# Side-chain recognition between a minibinder and an archaeal LysR family regulator

Target, an archaeal LysR family transcriptional regulator: MKLKAKVWLERDGWPLLGEGRARLLEAIDEERSILKAAEKLEMSYRHAWGIIQRVNKAWGEDVVRSARGGKKGGKTELTANGRALLNEYHEKVATLERFLR

Starting binder, 80 residues: SREEEARRLAARVKRRLTPLLEEHSRRGAEELAEEAARKLERAERSGDGRLARRLREEAAALLKVNSGLRIKVWVEVTPN

Computed backbone of the complex, before any changes:
Amino acid sequence: MKLKAKVWLERDGWPLLGEGRARLLEAIDEERSILKAAEKLEMSYRHAWGIIQRVNKAWGEDVVRSARGGKKGGKTELTANGRALLNEYHEKVATLERFLR
Amino acid sequence: SREEEARRLAARVKRRLTPLLEEHSRRGAEELAEEAARKLERAERSGDGRLARRLREEAAALLKVNSGLRIKVWVEVTPN
Repeated sequence: MKLKAKVWLERDGWPLLGEGRARLLEAIDEERSILKAAEKLEMSYRHAWGIIQRVNKAWGEDVVRSARGGKKGGKTELTANGRALLNEYHEKVATLERFLR
Repeated sequence: SREEEARRLAARVKRRLTPLLEEHSRRGAEELAEEAARKLERAERSGDGRLARRLREEAAALLKVNSGLRIKVWVEVTPN
């Protein structure tokens, strides 16, 4: 028998954060740029922003914002809500992985 | 059948896994709120308005995550 499992977060029955959306938030956190994060994940800027807006709508709070200052203007960062959701997703993946091993 | 056995195993695995995944969601919002309140009180006493605002945002986000999420899991078992 082979076993596979996946975990994701929902709110009020709506999908919030799974593997794909979490990869986007991770890339934004790393690149400090939605455009660069989208490029890294081989998606358009418009598509990446659409994902962010769906997460914002499902959660009821913004998950990214412009940070102050930078050589080329403000950089993008995760909000406290974005960070908390991503951390929770990572914790659940870790729990799943420990259970499967 | 082997397919039926696989489905039963997947259901059993999901049943065992679900409470483990929900454990953090049931972690005391009270404990998180108390720690956040202590940190916020210290920031307010020191007059660090920027830190206080950031800590309020962090506390609010943590409380919402601990009470506002459902954790979903999908489990598949395939016969050999």

The site has three parts. The binder's strand pairs with the target's strand from Lys2 to Glu10. Its first helix lies along target Glu91, Lys92, Thr95, Leu96 and Phe99. Its second helix and the following loop meet target Trp59, Ala80, Asn81 and Ala84.

All structures and outcomes here come from computational prediction, with no experiment behind them. Each mutant is made from, and compared with, the reference: the best design so far. Substitutions and numbered positions always belong to the binder.

## The strand edge and the flanking helices

The first mutant, Lys64Arg, Arg70Pro, Lys72Gln and Asn80Gln, is predicted to diminish binding sharply. Arg64 keeps lysine's hydrogen bond to the backbone of target Trp59, but positions 70 and 72 lose their backbone bonds to target Glu10 and Trp8. Proline has no amide hydrogen to donate and probably frays the strand pairing. Gln80 also loses its bond to target Met1.

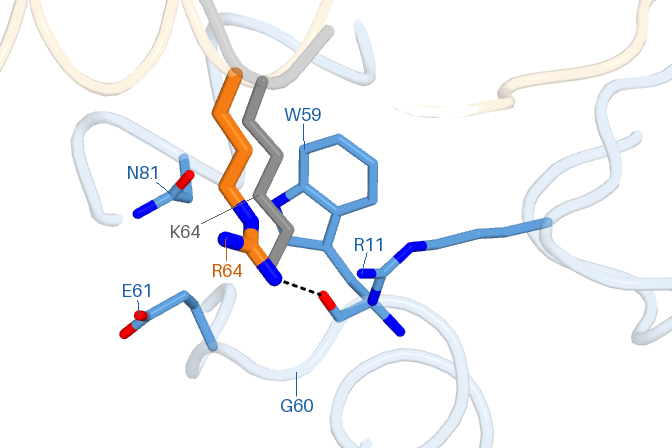
Lys64Arg near target Arg11, Trp59 and Glu61, with the old side chain gray, the new one orange and target residues blue. Only one of the repeated predictions is pictured each time, with dashes for its possible hydrogen bonds; the text goes by what most predictions agree on, which may be fewer bonds.

For Ala61Lys, Lys64Thr and Leu69Tyr, the predicted effect is strongly negative. Lys61 trades packing on target Ala80 and Asn81 for a salt bridge to target Glu61. Tyr69 hydrogen-bonds to target Glu88, but both it and Thr64 withdraw from target Trp59. The new polar links apparently cannot replace the close packing.

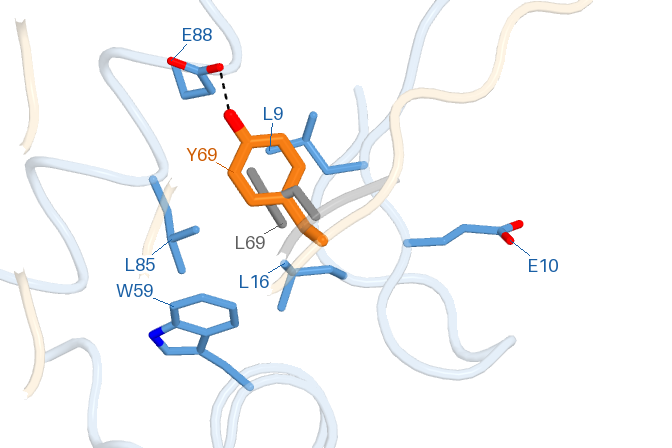
Leu69Tyr amid target Leu9, Trp59, Leu85 and Glu88.

Arg16Gln, Leu20Gly, Leu21Phe and Val73Ala together are predicted to impair binding severely. Positions 16 and 20 both release target Phe99, and glycine tends to destabilize a helix. Phe21 reaches further than leucine, to target Val7 and Leu96, yet uncovering the Phe99 ring plausibly costs more.

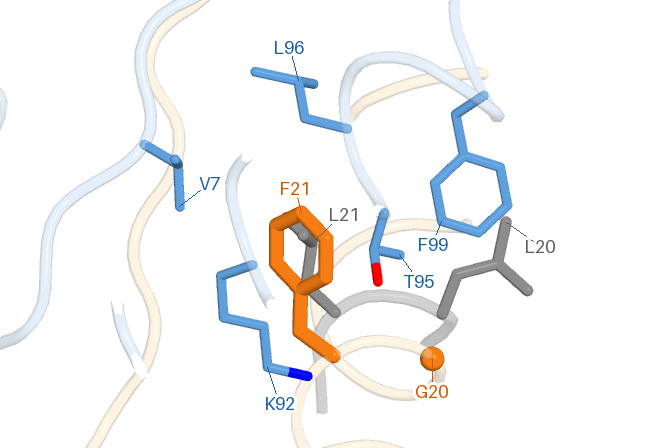
Leu21Phe and Leu20Gly with target Val7, Lys92, Thr95, Leu96 and Phe99.

Ala61Leu, Thr78Phe and Pro79Leu are predicted to diminish binding. Each adds packing, on target Ala84, Lys4 and Met1 respectively. However, position 78 loses a hydrogen bond to the backbone of target Lys2, and binder Ala6 and Arg16 lose their contacts. The extra bulk may shift the binder's seating.

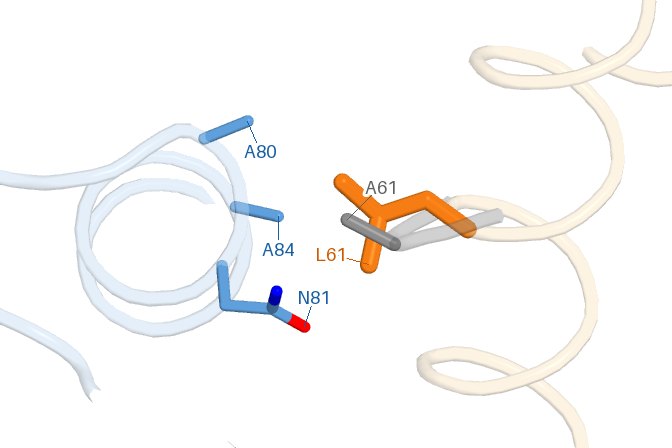
Ala61Leu facing target Ala80, Asn81 and Ala84.

The predicted effect of His24Asn, Leu69Thr, Thr78Asp and Asn80Gln is neutral. Asn24 exchanges packing on target Glu91 for hydrogen bonds to target Lys92 and Thr95. Thr69 retains only target Trp59 among leucine's partners, and Asp78 keeps the strand pairing. Either gains offset losses, or leucine's wider reach is dispensable.

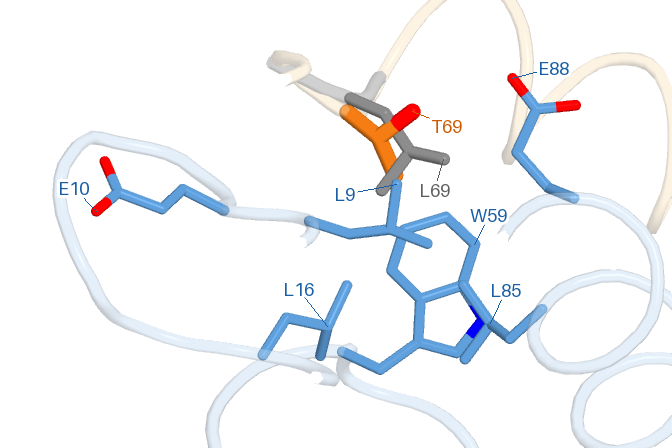
Leu69Thr beside target Leu9, Trp59, Leu85 and Glu88.

A mutant carrying Ala6Asp, Val13Ile, Leu21Pro and Glu57Ala is predicted to impair binding greatly. The model cannot place it reliably, so its contacts are unknown. Binder Leu21 normally rests on target Lys92 and Thr95, and a proline within that helix is a likely culprit. The loss of binder Glu57, which pairs with target Arg65, may contribute.

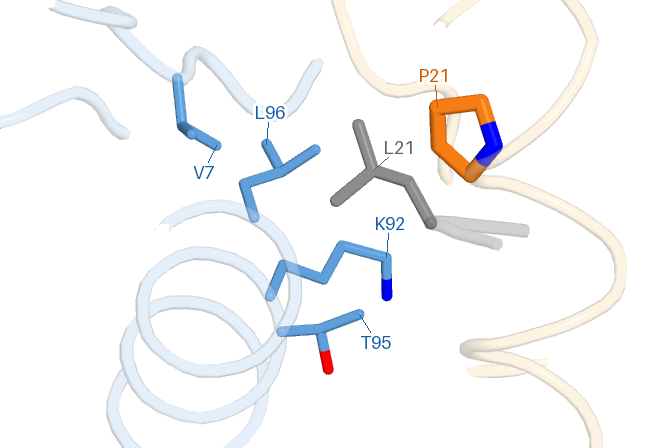
Leu21Pro shown with target Val7, Lys92, Thr95 and Leu96.

## Polar contacts around the rim

Ala6Leu, Ile71Arg and Asn80Leu leave predicted binding about the same. Both leucines pack on target Met1, though position 80 loses its hydrogen bond. Arg71 gains a salt bridge to target Glu88 while lying near the positive target Lys92, so attraction and repulsion may cancel.

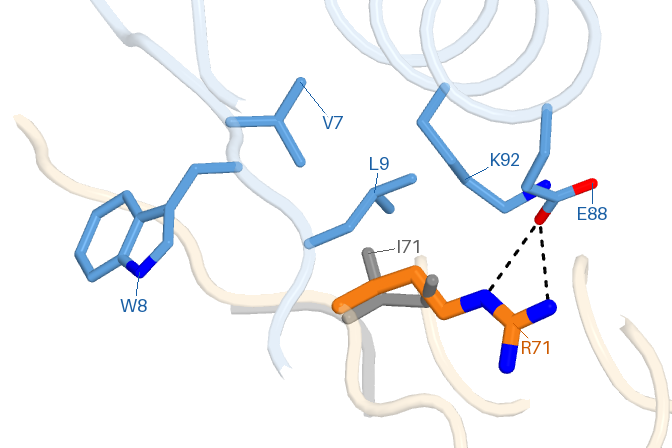
Ile71Arg near target Val7, Glu88 and Lys92.

With Glu57Asp, Glu58Tyr, Ala61Ser and Lys72Ile, the predicted effect is heavily negative. The shorter Asp57 loses the salt bridge to target Arg65. Tyr58 packs on target Arg83 and Ala84, and Ser61 bonds to target Asn81, but binder Lys64 loses its backbone partner, target Trp59. Ile72 preserves lysine's contacts while removing a positive charge beside target Glu10.

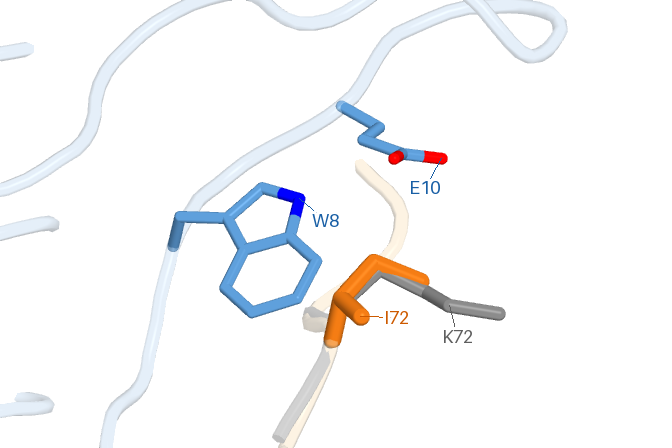
Lys72Ile across from target Trp8 and Glu10.

His24Gln, Glu76Gln and Asn80Gln make no appreciable difference to predicted binding. Gln24 hydrogen-bonds to target Lys92 and Thr95, much as asparagine does. Gln76 pairs with target Lys4 through the backbone, which needs no particular side-chain charge, and Gln80 still packs on target Met1.

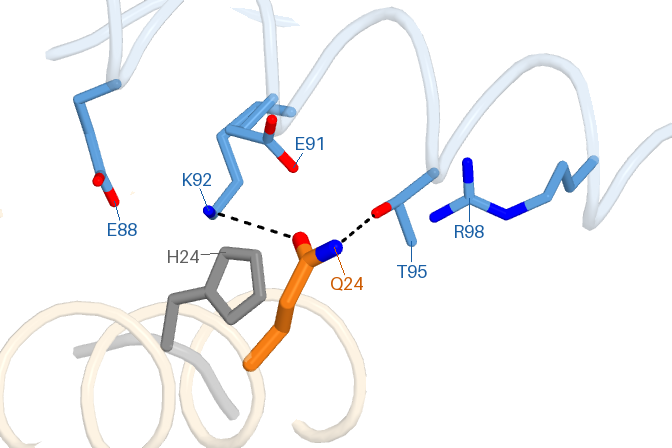
His24Gln near target Glu91, Lys92 and Thr95.

Glu5Ala, Leu69Thr, Lys72Arg and Asn80Gln are likewise neutral in the prediction. Arg72 keeps the strand pairing and adds a salt bridge to target Glu10, while Thr69 again holds only target Trp59. Position 5 is peripheral with either side chain. Arginine thus seems an acceptable stand-in at 72.

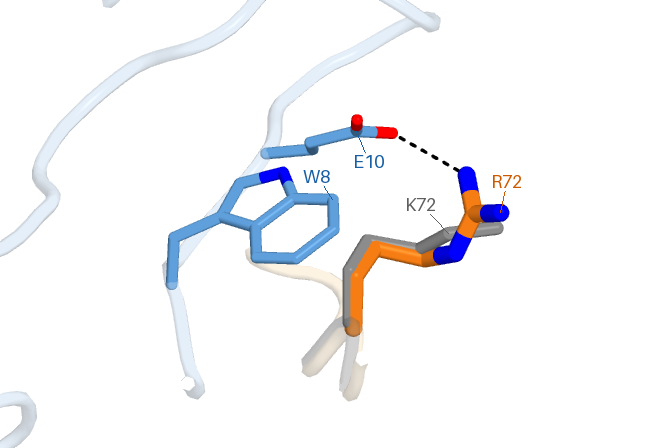
Lys72Arg opposite target Trp8 and Glu10.

The combination of Leu32Lys, Lys39Arg and Arg70Lys is predicted to boost binding. Where leucine makes no stable contact, Lys32 forms a salt bridge with target Glu91. Lys70 keeps its backbone bond to target Glu10 and adds packing there, while Arg39 stays clear of the target. The new charge pair is a plausible cause, though it is not tested alone. This mutant becomes the reference.

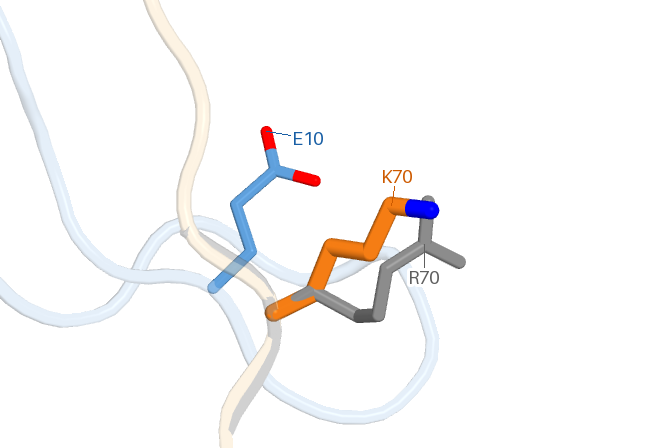
Arg70Lys alongside target Glu10.

## The aromatic patches and the connecting loop

Lys64Ile, Lys72Met and Trp74Gln are predicted to impair binding. Binder Trp74 spreads over target Lys4, Ala5, Lys6 and Trp8, whereas glutamine covers only Lys6 and Trp8. Ile64 touches target Trp59 but cannot hydrogen-bond to it, and Met72 keeps lysine's packing without its charge. Backbone pairing survives, which points to the side chains.

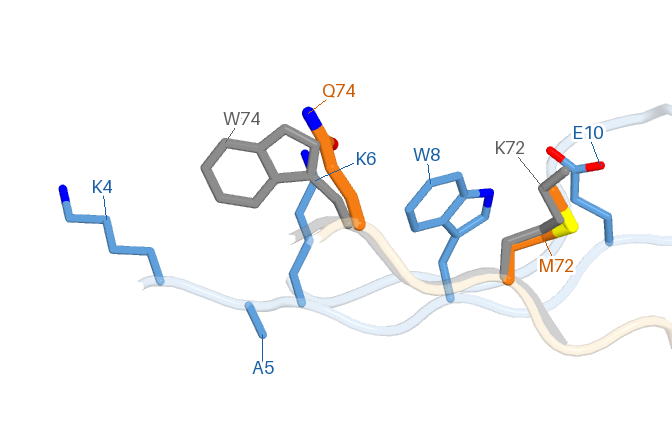
Trp74Gln and Lys72Met over target Lys4, Ala5, Lys6, Trp8 and Glu10.

The predicted effect of Leu20Trp, His24Phe, Lys32His and Arg50Ile is negative. In this reference, binder His24 hydrogen-bonds to target Lys92 and Thr95, which phenylalanine cannot do. His32 loses the salt bridge to target Glu91, and position 50 remains outside the interface. Added packing from Trp20 on target Thr95 appears insufficient to compensate.

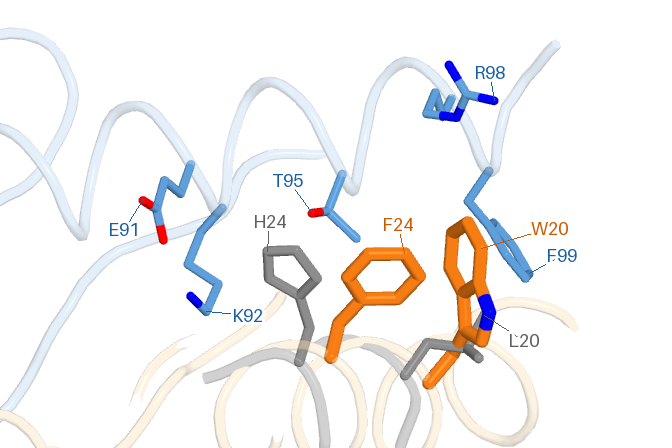
His24Phe and Leu20Trp along target Glu91, Lys92, Thr95 and Phe99.

Arg56Glu, Lys64Arg, Gly68Ala and Lys72His are predicted to diminish binding. The contacts explain little: Arg64 matches lysine, Ala68 gains packing on target Arg11 and Trp59, and His72 bonds to target Glu10. One possibility is that the helix end needs glycine's flexibility, since binder Val65 slips off target Ala84.

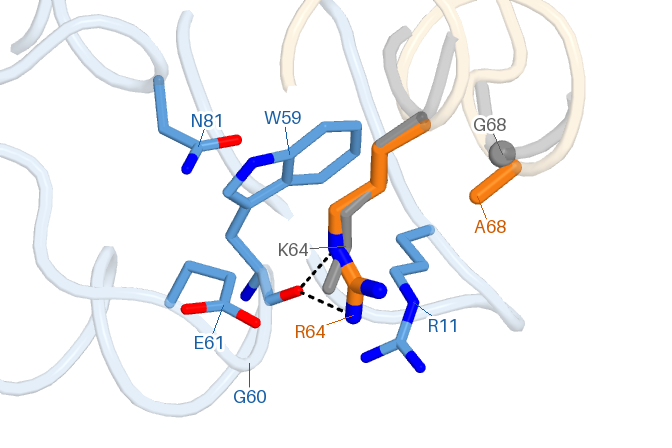
Lys64Arg and Gly68Ala near target Arg11, Trp59 and Glu61.

Lys64Tyr, Leu69Asp, Lys70Glu and Lys72Met are predicted to impair binding drastically. Tyr64 adds a hydrogen bond to target Arg11, but Asp69 abandons the hydrophobic patch at target Leu9 and Trp59. Glu70 sets a negative charge beside target Glu10 just as Met72 removes a positive one, probably making that edge repulsive.

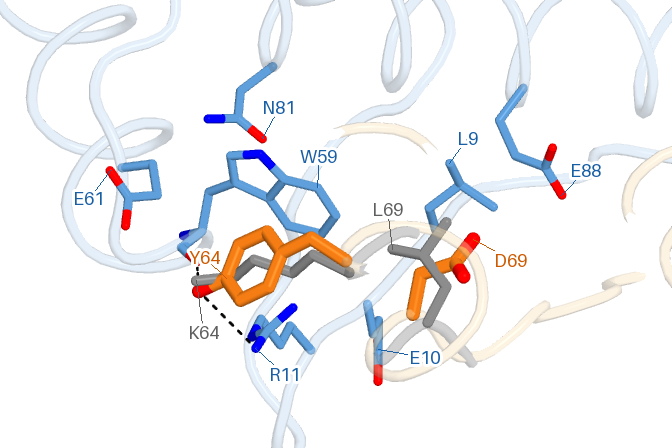
Lys64Tyr and Leu69Asp among target Leu9, Arg11, Trp59 and Glu88.

His24Gln, Ser25Leu, Leu69Val and Glu76Gln are predicted to improve binding. Gln24 keeps the bonds to target Lys92 and Thr95 and packs on both. Leu25 replaces a hydrogen bond to target Glu88 with packing. Val69 holds target Leu9 and Trp59, whereas the similarly sized threonine holds only Trp59. The two glutamines appear in an earlier neutral mutant, which tentatively points to positions 25 and 69. This mutant is the new reference.

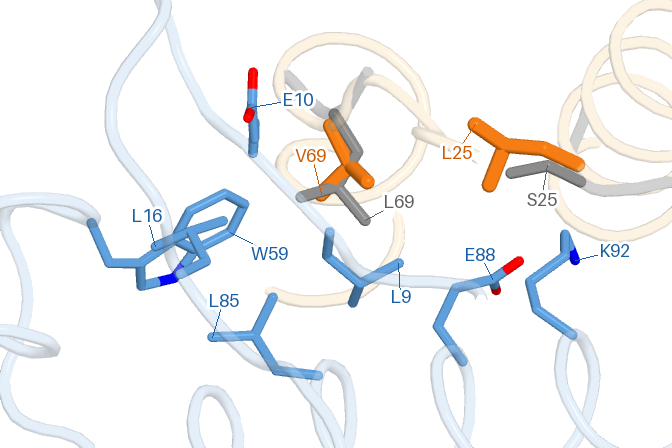
Leu69Val and Ser25Leu with target Leu9, Trp59, Glu88 and Lys92.

## The helix faces and the adjoining strand

For Leu17Ile, Gln24Trp, Lys32Glu and Lys64Arg, the predicted effect is strongly negative. Reference Lys32 bridges target Glu88 and Glu91, so glutamate presumably turns attraction into repulsion. Trp24 forfeits glutamine's hydrogen bonds, and Ile17 leaves target Leu96 and Phe99 for Leu3. Arg64 loses the bond to target Trp59 and the salt bridge lysine now makes with target Glu61.

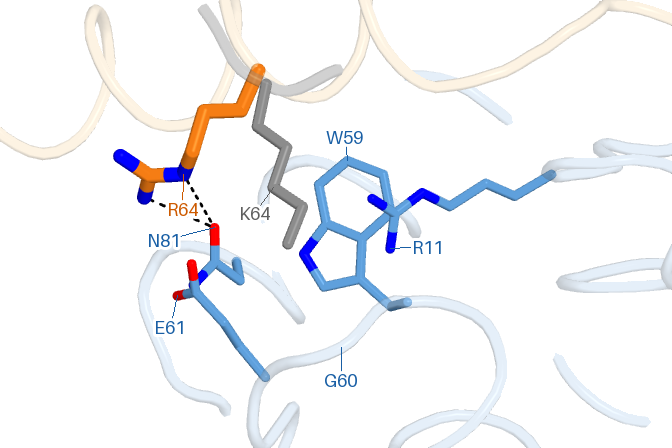
Lys64Arg beside target Arg11, Trp59 and Glu61.

Ala61Leu, Lys72Ser and Gln76Met are predicted to diminish binding greatly. Leu61 again reaches target Ala84, and the strand stays paired, with Ser72 bonding to target Glu10. The first helix shifts, however: binder Leu17 leaves target Leu96, and binder Leu21 leaves target Lys92. Bulk at 61 or lost charge at 72 may be responsible, but the contacts do not settle it.

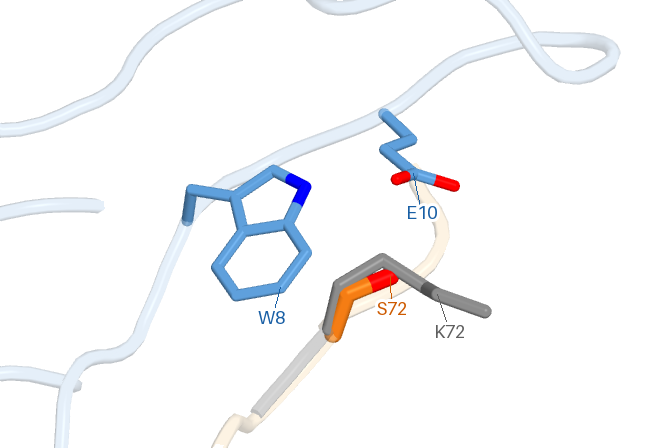
Lys72Ser facing target Trp8 and Glu10.

## The assembled interface

The best design carries Leu32Lys, Lys39Arg and Arg70Lys, followed by His24Gln, Ser25Leu, Leu69Val and Glu76Gln. It is predicted to bind better than the starting binder, with a confidently modelled interface.

Final sequence: SREEEARRLAARVKRRLTPLLEEQLRRGAEEKAEEAARRLERAERSGDGRLARRLREEAAALLKVNSGVKIKVWVQVTPN

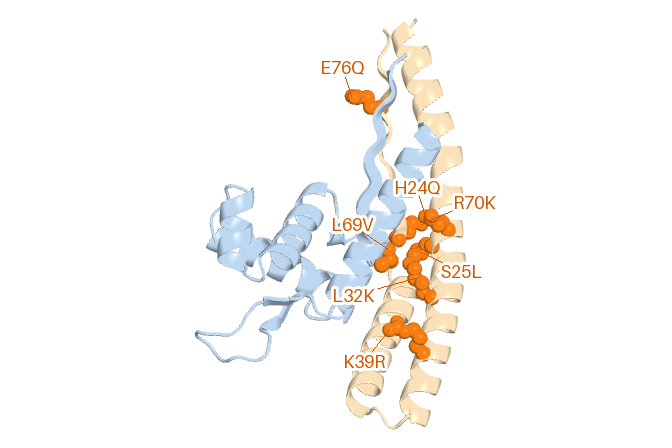
The whole complex, with the target pale blue, the binder pale orange and side chains that differ from the start as orange spheres.

Because substitutions come in groups, the preferences at single positions are inferences. The predictions favor an unbroken binder strand from 70 to 78, with Trp74 covering the target's strand and positive residues at 70 and 72 near target Glu10. On the first helix, they favor Arg16, Leu17 and Leu20 around target Phe99, Leu21 on target Lys92 and Thr95, a hydrogen-bonding residue at 24, and Leu25 and Lys32 toward target Glu88 and Glu91.

Around target Trp59, the predictions favor binder Lys64, Val65 and a compact aliphatic residue at 69, with small Ala61 against target Ala80 and Asn81. Position 80 is permissive. They disfavor proline in the paired strand or within the first helix, acidic residues at 32, 69 or 70, aromatic rings at 24 or 69, and added bulk at 61.